# Designing an antibody Fv against an AlpA family transcriptional regulator

The target is an AlpA family transcriptional regulator, possibly one domain of it: MNDLMTLADIAIMNKCSERHARDVLVKLPGFPGEAPTSTPRNRLWLRSEVRAFIHRKPAQITHIRLKAA

The starting Fv, with VH and VL each numbered sequentially: VH: QVQLQQSGPGLVKPSQTLSLTCGISGDSITSISYYWNWLRQSPSRGLEWLGRTLYVSEWYNDYAVSMKSRITINPDTSRNQFSLQLNSVTPEDTAVYYCARFETDPNGGGVDYFDVWGRGTLVTVSS VL: QSVLTQPPSASGTPGQRVTISCSGSSSNIGSSSVNWYQQVPGKPPKLLIYYNNKRASGVSDRFSGSKSGTSASLAISGLQSEDEADYYCEADDSSLSGDVFGGGTKLTVL

Folding the sequences together gives this model.
Amino acid sequence: MNDLMTLADIAIMNKCSERHARDVLVKLPGFPGEAPTSTPRNRLWLRSEVRAFIHRKPAQITHIRLKAA
Amino acid sequence: QVQLQQSGPGLVKPSQTLSLTCGISGDSITSISYYWNWLRQSPSRGLEWLGRTLYVSEWYNDYAVSMKSRITINPDTSRNQFSLQLNSVTPEDTAVYYCARFETDPNGGGVDYFDVWGRGTLVTVSS
Amino acid sequence: QSVLTQPPSASGTPGQRVTISCSGSSSNIGSSSVNWYQQVPGKPPKLLIYYNNKRASGVSDRFSGSKSGTSASLAISGLQSEDEADYYCEADDSSLSGDVFGGGTKLTVL
């Protein structure tokens, strides 16, 4: 429970809008699944898993976005 | 540079389906970080977001609650375009319709806005 | 009726400072950033301010934005005749899962 993150918490950690976290970030390949305690009205993720994803080498995902732009 | 080219008829009869197409040049419709949107504008309603399509490993669509029962947005990757279908139109659907790209980039310091717009298409719904 | 509320018109004389308000709710402005768009007649909207107070590329520093609680404000200092346009605020609305706009403000330079 103490290690659970909401979409707002994920957005703060990733330094993006909650809209981006909701619509893009959590849908990216490799983004962790929701925690067992997650519900549709209160979506939750494990902090350790989200932190591992966000602090991984994101060059592949960033590179794709930069090329598209 | 990215450009959006709109096409479709400007006159539609009540109860028929409004159909518009937006072609994309200078970018791919599957580019991550971009939402592809339809909006409309009328004197009585101002700017109104209708819906969007986006690709994140698969296609996702979101529609305005007021439009959900009548709207479909379809991406077409082979033609690099996306379409709007609005069923059962009435004169209240008369508006200038825009397609627009919405850019979101977590590394861009708050980039989260509509950055490229089509020229607009006036669609009149009248007998 | 627009979800975000703006005054329908605003006016000022050249050189003056004008503000345009945008009022929303906890589900939109209260929980997300606000963008502002300028629309010259006959053209599509153009991004002016994003993330509450950041100017888009090429936008004069006469334009500034702010947000407090569930309200946002666009300020234009040193008003010029070319500032005559319609101005729209925009934000994400979590309860509607989509974008909401203000009704627009027509700015007249007297």

Every structure and binding change described here is a computational prediction, not an experimental observation.

## Design 1

The mutations are T to L at VH position 104 (CDR-H3) and E to Y at VL position 90 (CDR-L3). The starting Fv cannot be placed reliably on the target, so its residues have no assignable contacts. Under this pair, predicted affinity holds steady. VH L104 rests against target R19 and VL Y90 hydrogen-bonds to it, but these contacts bring no clear gain. The starting Fv remains the current lead.

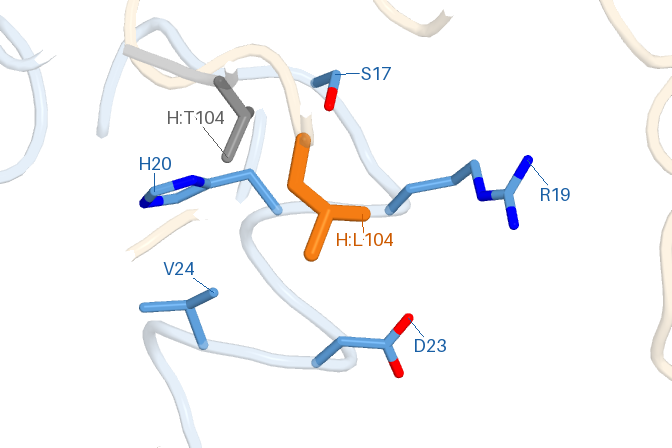
VH T104L near target S17, R19, H20, D23 and V24, with the old side chain gray, the new one orange and target residues blue. Each close-up shows one of several predicted models, with close polar atoms joined by dashes; the description keeps to bonds found in a majority of the models.

## Design 2

L becomes V at VH position 54 (CDR-H2), where no contact is yet established. For the binder carrying the shorter side chain, predicted association is disfavored relative to the current lead. Its placement is also uncertain, so contacts cannot explain the drop. Leucine stays.

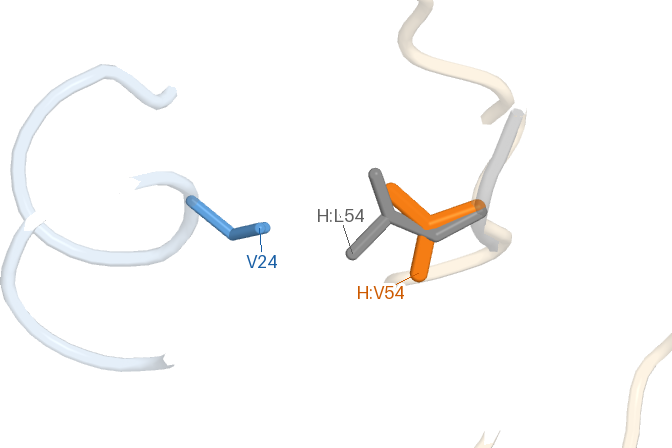
VH L54V near target V24, with the old binder laid onto the new pose.

## Design 3

D becomes V at VH position 27 (CDR-H1), removing a negative charge with no known partner. For this mutation, computed binding is steady. The Fv still finds no dependable orientation, and the mutation is set aside.

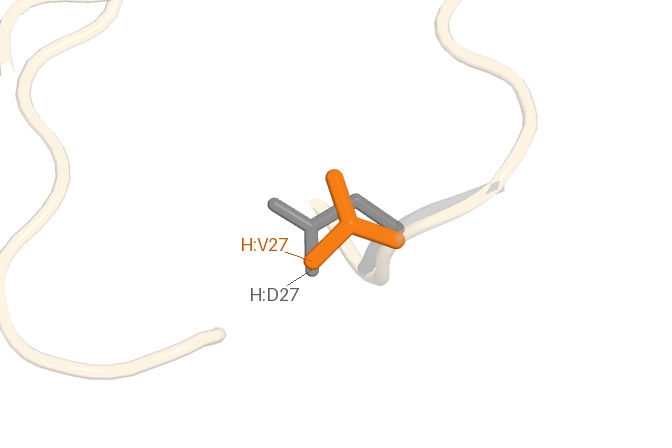
VH D27V, with the old binder laid onto the new pose and no target residue close enough to draw.

## Design 4

VH takes Y to W at position 35 (CDR-H1) and D to F at position 112 (CDR-H3), neither with defined contacts so far. Incorporating both is predicted to reduce affinity. Added bulk or lost charge could be responsible, but the binding arrangement remains unresolved. Neither is kept.

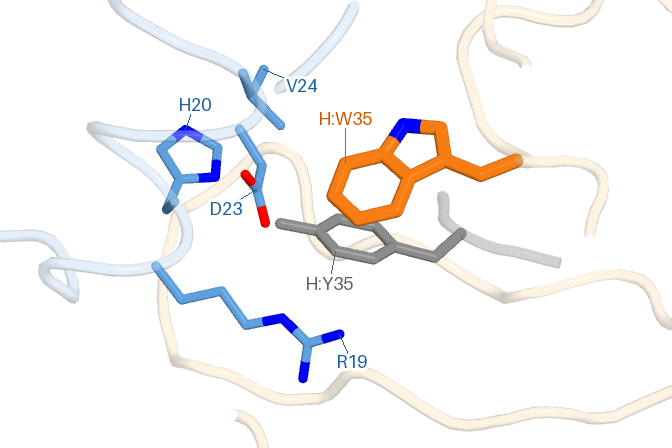
VH Y35W near target R19, H20, D23 and V24.

## Design 5

The mutations are S to N at VH position 31 (CDR-H1) and A to D at VL position 91 (CDR-L3), again without established contacts. For this pair, the model expects binding to hold. VH N31 only grazes target H63, and VL D91 only brushes target R19, probably too lightly for the opposite charges to help. The current lead is unchanged.

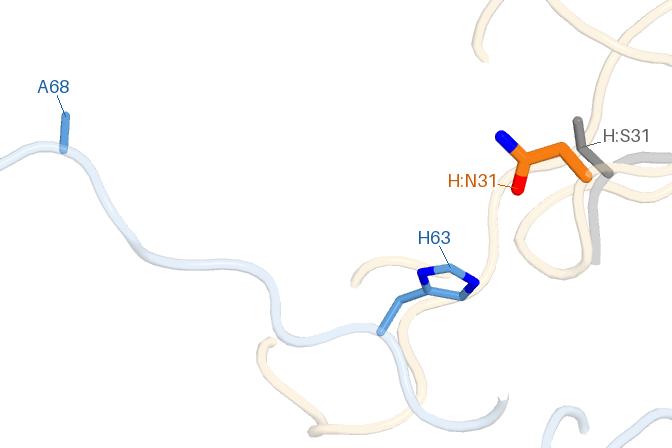
VH S31N near target H63 and A68.

## Design 6

VH takes S to T at position 31 (CDR-H1) and P to S at position 106 (CDR-H3), where the old contacts are undefined. What happens to predicted binding is that it goes up, and this becomes the current lead.

VH S106 sits against target H20, while VH T31 has no consistent partner. Replacing proline frees the backbone and may let CDR-H3 settle onto the target, although the two mutations cannot be credited separately.

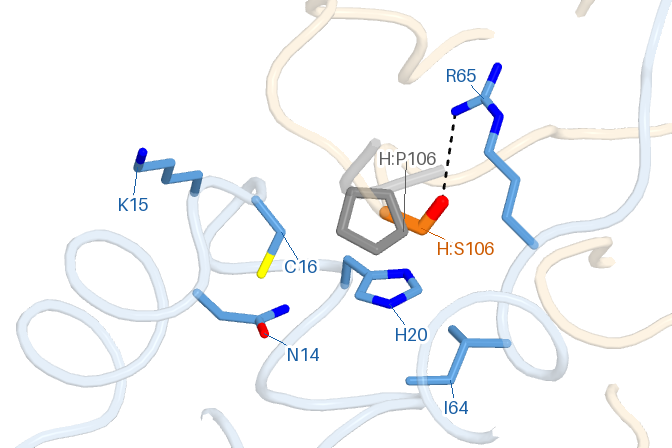
VH P106S near target N14, K15, C16, H20, I64 and R65.

## Design 7

CDR-H3 takes F to E at VH position 102 and T to M at VH position 104. F102 lies against target R19, while T104 touches target H20 and hydrogen-bonds to its backbone. Under these mutations, predicted affinity goes down sharply.

The Fv loses its defined placement. Glutamate might seem a natural partner for arginine, but it removes a nonpolar surface, and methionine lacks threonine's hydroxyl. Either loss could matter, and both mutations are discarded.

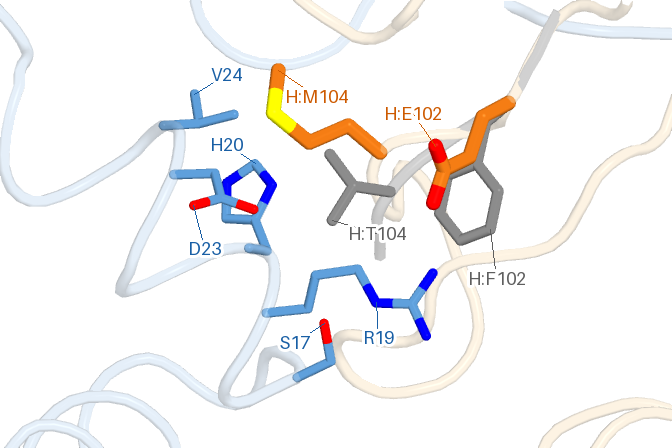
VH T104M and F102E near target S17, R19, H20, D23 and V24, with the variant laid onto the earlier design's pose.

## Design 8

T becomes S at VH position 104, removing a methyl group from the residue that hydrogen-bonds to the backbone of target H20. For the binder carrying serine, predicted association is favored over the current lead, which it replaces.

VH S104 still touches target H20, but now hydrogen-bonds to its side chain. The smaller, unbranched residue probably has more freedom to aim its hydroxyl at the histidine ring.

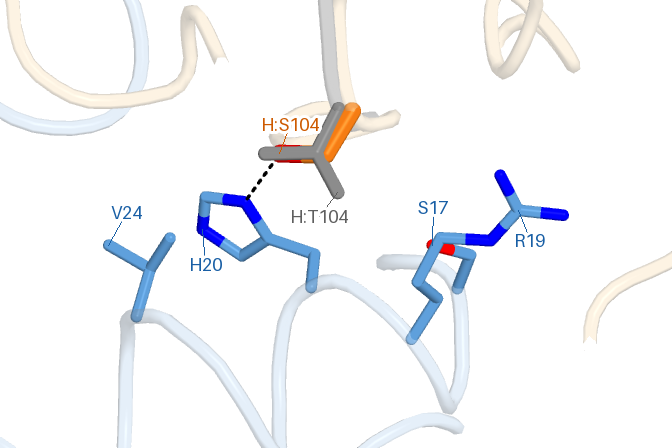
VH T104S near target S17, R19, H20 and V24.

## Design 9

CDR-H1 takes S to G at VH position 33 and Y to I at VH position 34. S33 skims target H20 and V24, while Y34 makes no lasting contact. For this pair, computed binding is higher, and both are carried forward.

VH G33 only brushes target V24, and VH I34 has no regular partner. Elsewhere, VH D112 stops packing against target R19, and VH R52 comes near that like-charged arginine. These contacts do not explain the gain, which may reflect a change in loop shape.

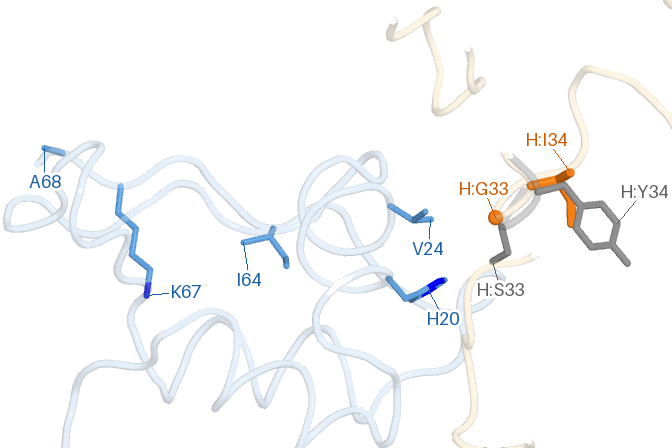
VH S33G and Y34I near target H20, V24, I64, K67 and A68.

## Design 10

CDR-H3 takes F to I at VH position 102 and G to V at VH position 109. F102 leans on target R19, whereas G109 has no persistent contact. Incorporating both is expected to boost affinity, making this the current lead.

VH I102 keeps the contact with target R19, and VH V109 remains unengaged. VH Y35 gains a hydrogen bond to target R19, VH D105 settles against target S17, and VH D112 trades its salt bridge with R19 for packing. A smaller hydrophobe, a stiffer loop, or both may let these neighbors fit better.

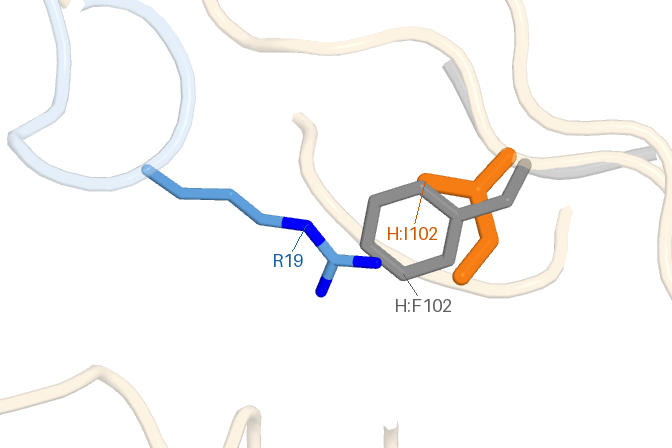
VH F102I beside target R19, with the old binder laid onto the new pose.

## Design 11

CDR-H2 takes L to N at VH position 54 and Y to K at VH position 60. L54 rests on target D23, and Y60 on target K27. For this pair, the model expects binding to fall steeply.

No reliable arrangement survives. Lysine would bring a positive charge toward target K27, and asparagine gives up leucine's nonpolar surface, so either could be at fault. Both are dropped.

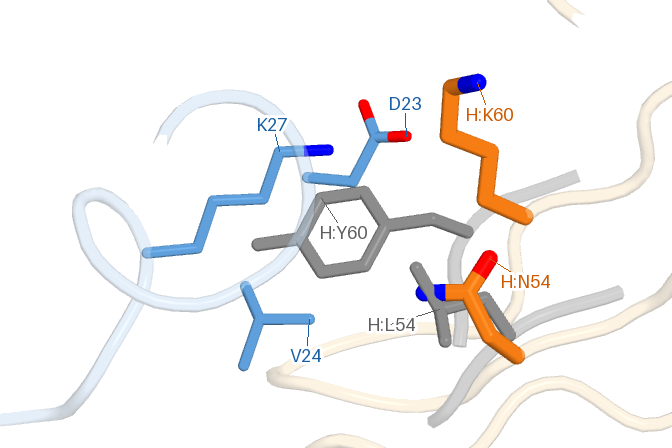
VH Y60K and L54N near target D23, V24 and K27.

## Design 12

V becomes L at VH position 111 (CDR-H3), where valine has no sustained target contact. What happens to modelled binding is that it goes up, and this design becomes the current lead. Leucine makes no sustained contact either, so the benefit is presumably indirect, perhaps through better support of the loop within the Fv.

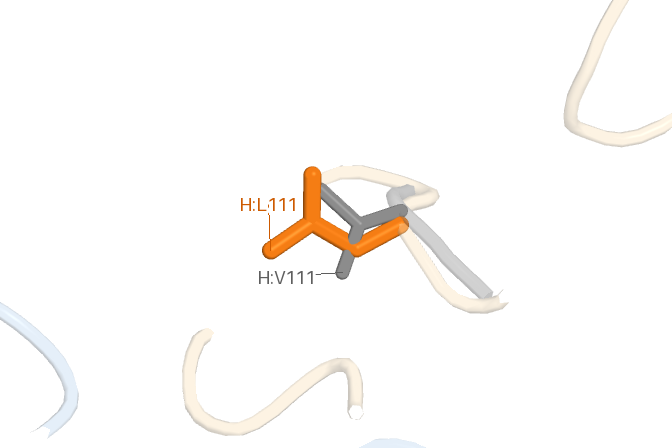
VH V111L, with no target residue close enough to draw.

## Design 13

D becomes W at VL position 92 (CDR-L3). The aspartate lies against target R19 and forms salt bridges with both R19 and R22. Under this mutation, predicted affinity goes down drastically, and the Fv can no longer be positioned with confidence. Tryptophan removes the charge that pairs with two arginines and may also crowd them. Aspartate is retained.

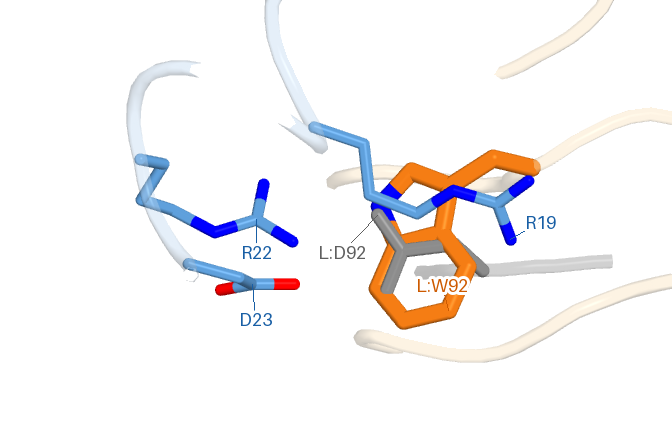
VL D92W near target R19, R22 and D23.

## Design 14

D becomes G at VL position 99 (CDR-L3), replacing another salt-bridge partner of target R19. For the binder carrying glycine, predicted association is strongly disfavored relative to the current lead, and its orientation becomes uncertain. Since glycine adds no bulk, the lost charge is the likely cause, though a looser backbone could contribute. This aspartate also stays.

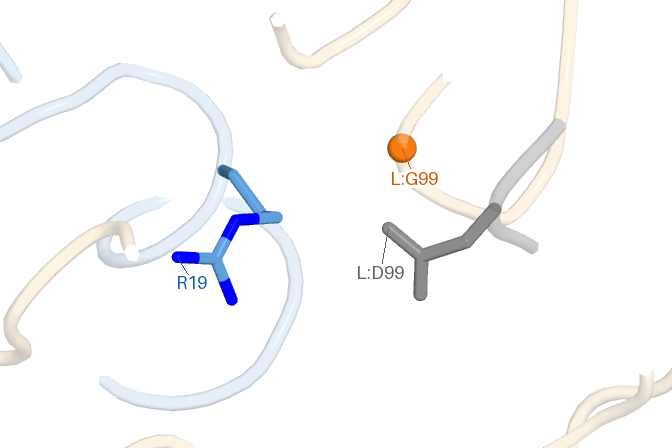
VL D99G beside target R19.

## Design 15

VH takes T back to S at position 31 (CDR-H1) and Y to W at position 60 (CDR-H2). T31 has no stable contact, while Y60 lies along target K27. For this pair, predicted binding is steady.

VH S31 has no partner either, and VH W60 keeps the contact with target K27, while VH S57 loses its contact with target P29. Either aromatic ring seems able to cover the lysine's hydrocarbon stem. The current lead stands.

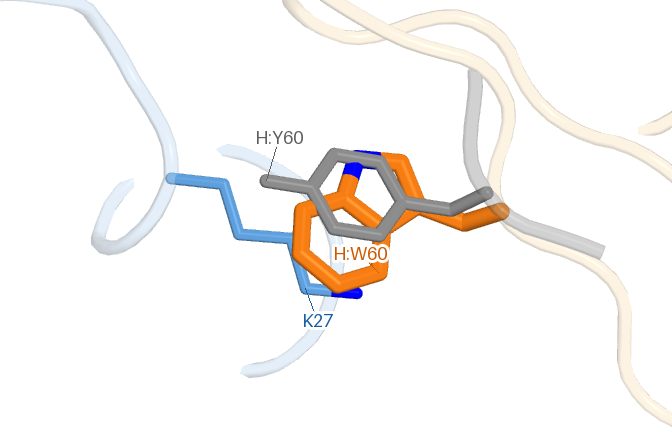
VH Y60W beside target K27.

## Design 16

CDR-H3 takes S to H at VH position 104 and D to N at VH position 105. S104 touches and hydrogen-bonds to target H20, while D105 meets target S17 through packing and a backbone-to-backbone hydrogen bond. Incorporating both is predicted to reduce affinity greatly.

VH H104 presses against target R19 and H20 without the hydrogen bond, VH N105 disengages, and VH Y35 loses its bond to R19. The larger histidine may displace the loop, though the lost charge at 105 could also matter. Neither is kept.

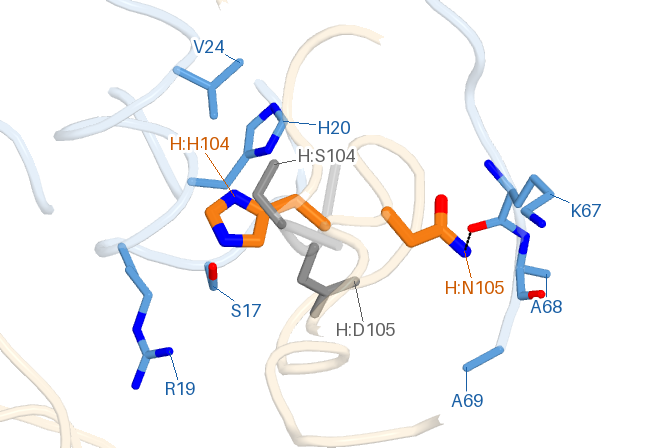
VH S104H and D105N near target S17, R19, H20, V24, K67, A68 and A69.

## Design 17

VH takes L to Y at position 54 (CDR-H2) and E to D at position 103 (CDR-H3). L54 contacts target D23, while E103 has no regular partner. For this pair, the model expects binding to fall heavily, so the current lead is retained.

VH Y54 keeps the D23 contact and adds a hydrogen bond to target K27, and VH D103 forms a salt bridge with target R65. However, VH Y35 loses its bond to target R19, VH D105 loses its packing on target S17, and the bond between VH S104 and target H20 shifts from side chain to backbone. The new peripheral contacts apparently come at the expense of central ones.

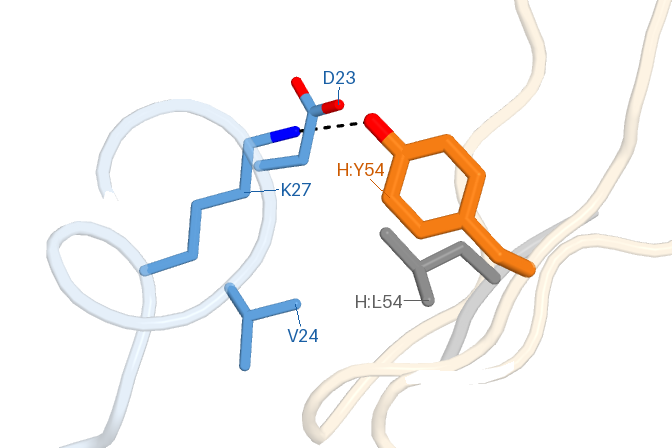
VH L54Y near target D23, V24 and K27.

## What this target wants from a binder

Design 12 is the best overall, with a confidently modelled interface and far better predicted binding than the start. It carries VH S31T, S33G, Y34I, F102I, T104S, P106S, G109V and V111L, with VL unchanged.

Its sequence is: VH: QVQLQQSGPGLVKPSQTLSLTCGISGDSITTIGIYWNWLRQSPSRGLEWLGRTLYVSEWYNDYAVSMKSRITINPDTSRNQFSLQLNSVTPEDTAVYYCARIESDSNGVGLDYFDVWGRGTLVTVSS VL: QSVLTQPPSASGTPGQRVTISCSGSSSNIGSSSVNWYQQVPGKPPKLLIYYNNKRASGVSDRFSGSKSGTSASLAISGLQSEDEADYYCEADDSSLSGDVFGGGTKLTVL

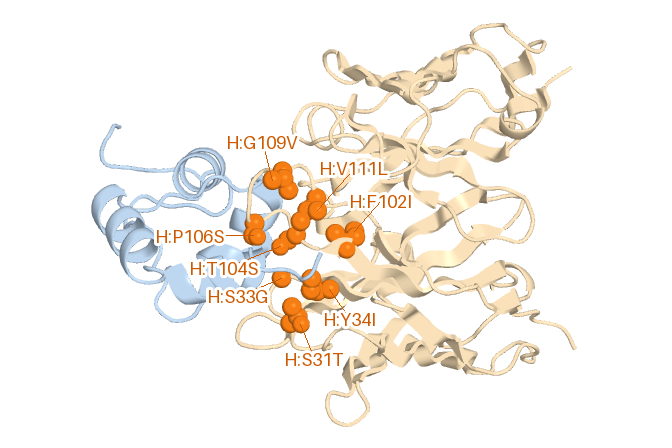
The whole final complex, with the target pale blue, the binder pale orange and side chains that differ from the start as orange spheres.

The predictions favor an interface centered on helical target residues R19, H20, R22 and D23. The arginines call for acidic side chains: VL D92 pairs with both, and VL D99 with R19. Nonpolar VH I102 and the side chain of VH D112 also lie against R19. VH Y35 hydrogen-bonds to both R19 and D23, while VH R52 forms a salt bridge with D23 despite sitting near the two arginines.

Around target H20, the predictions favor small polar residues, with serines at VH 104 and 106. CDR-H3 also grips the adjoining target loop, through backbone hydrogen bonds from VH D105 to S17 and VH G108 to K15, and a hydrogen bond from VH D112 to S17.

CDR-H2 supplies mostly nonpolar cover. VH L54 meets target D23, VH V56 meets V24, K27 and L28, and VH S57 meets P29. An aromatic residue at VH 60 suits target K27.

The predictions most clearly disfavor removing either of those VL aspartates. Every replacement of VH L54 also fares worse, though only valine is tried alone. On the evidence of paired mutations, be wary of an acid at VH 102, bulk at VH 104, lysine at VH 60, and new edge contacts that disturb the hydrogen bonds to target R19 and H20.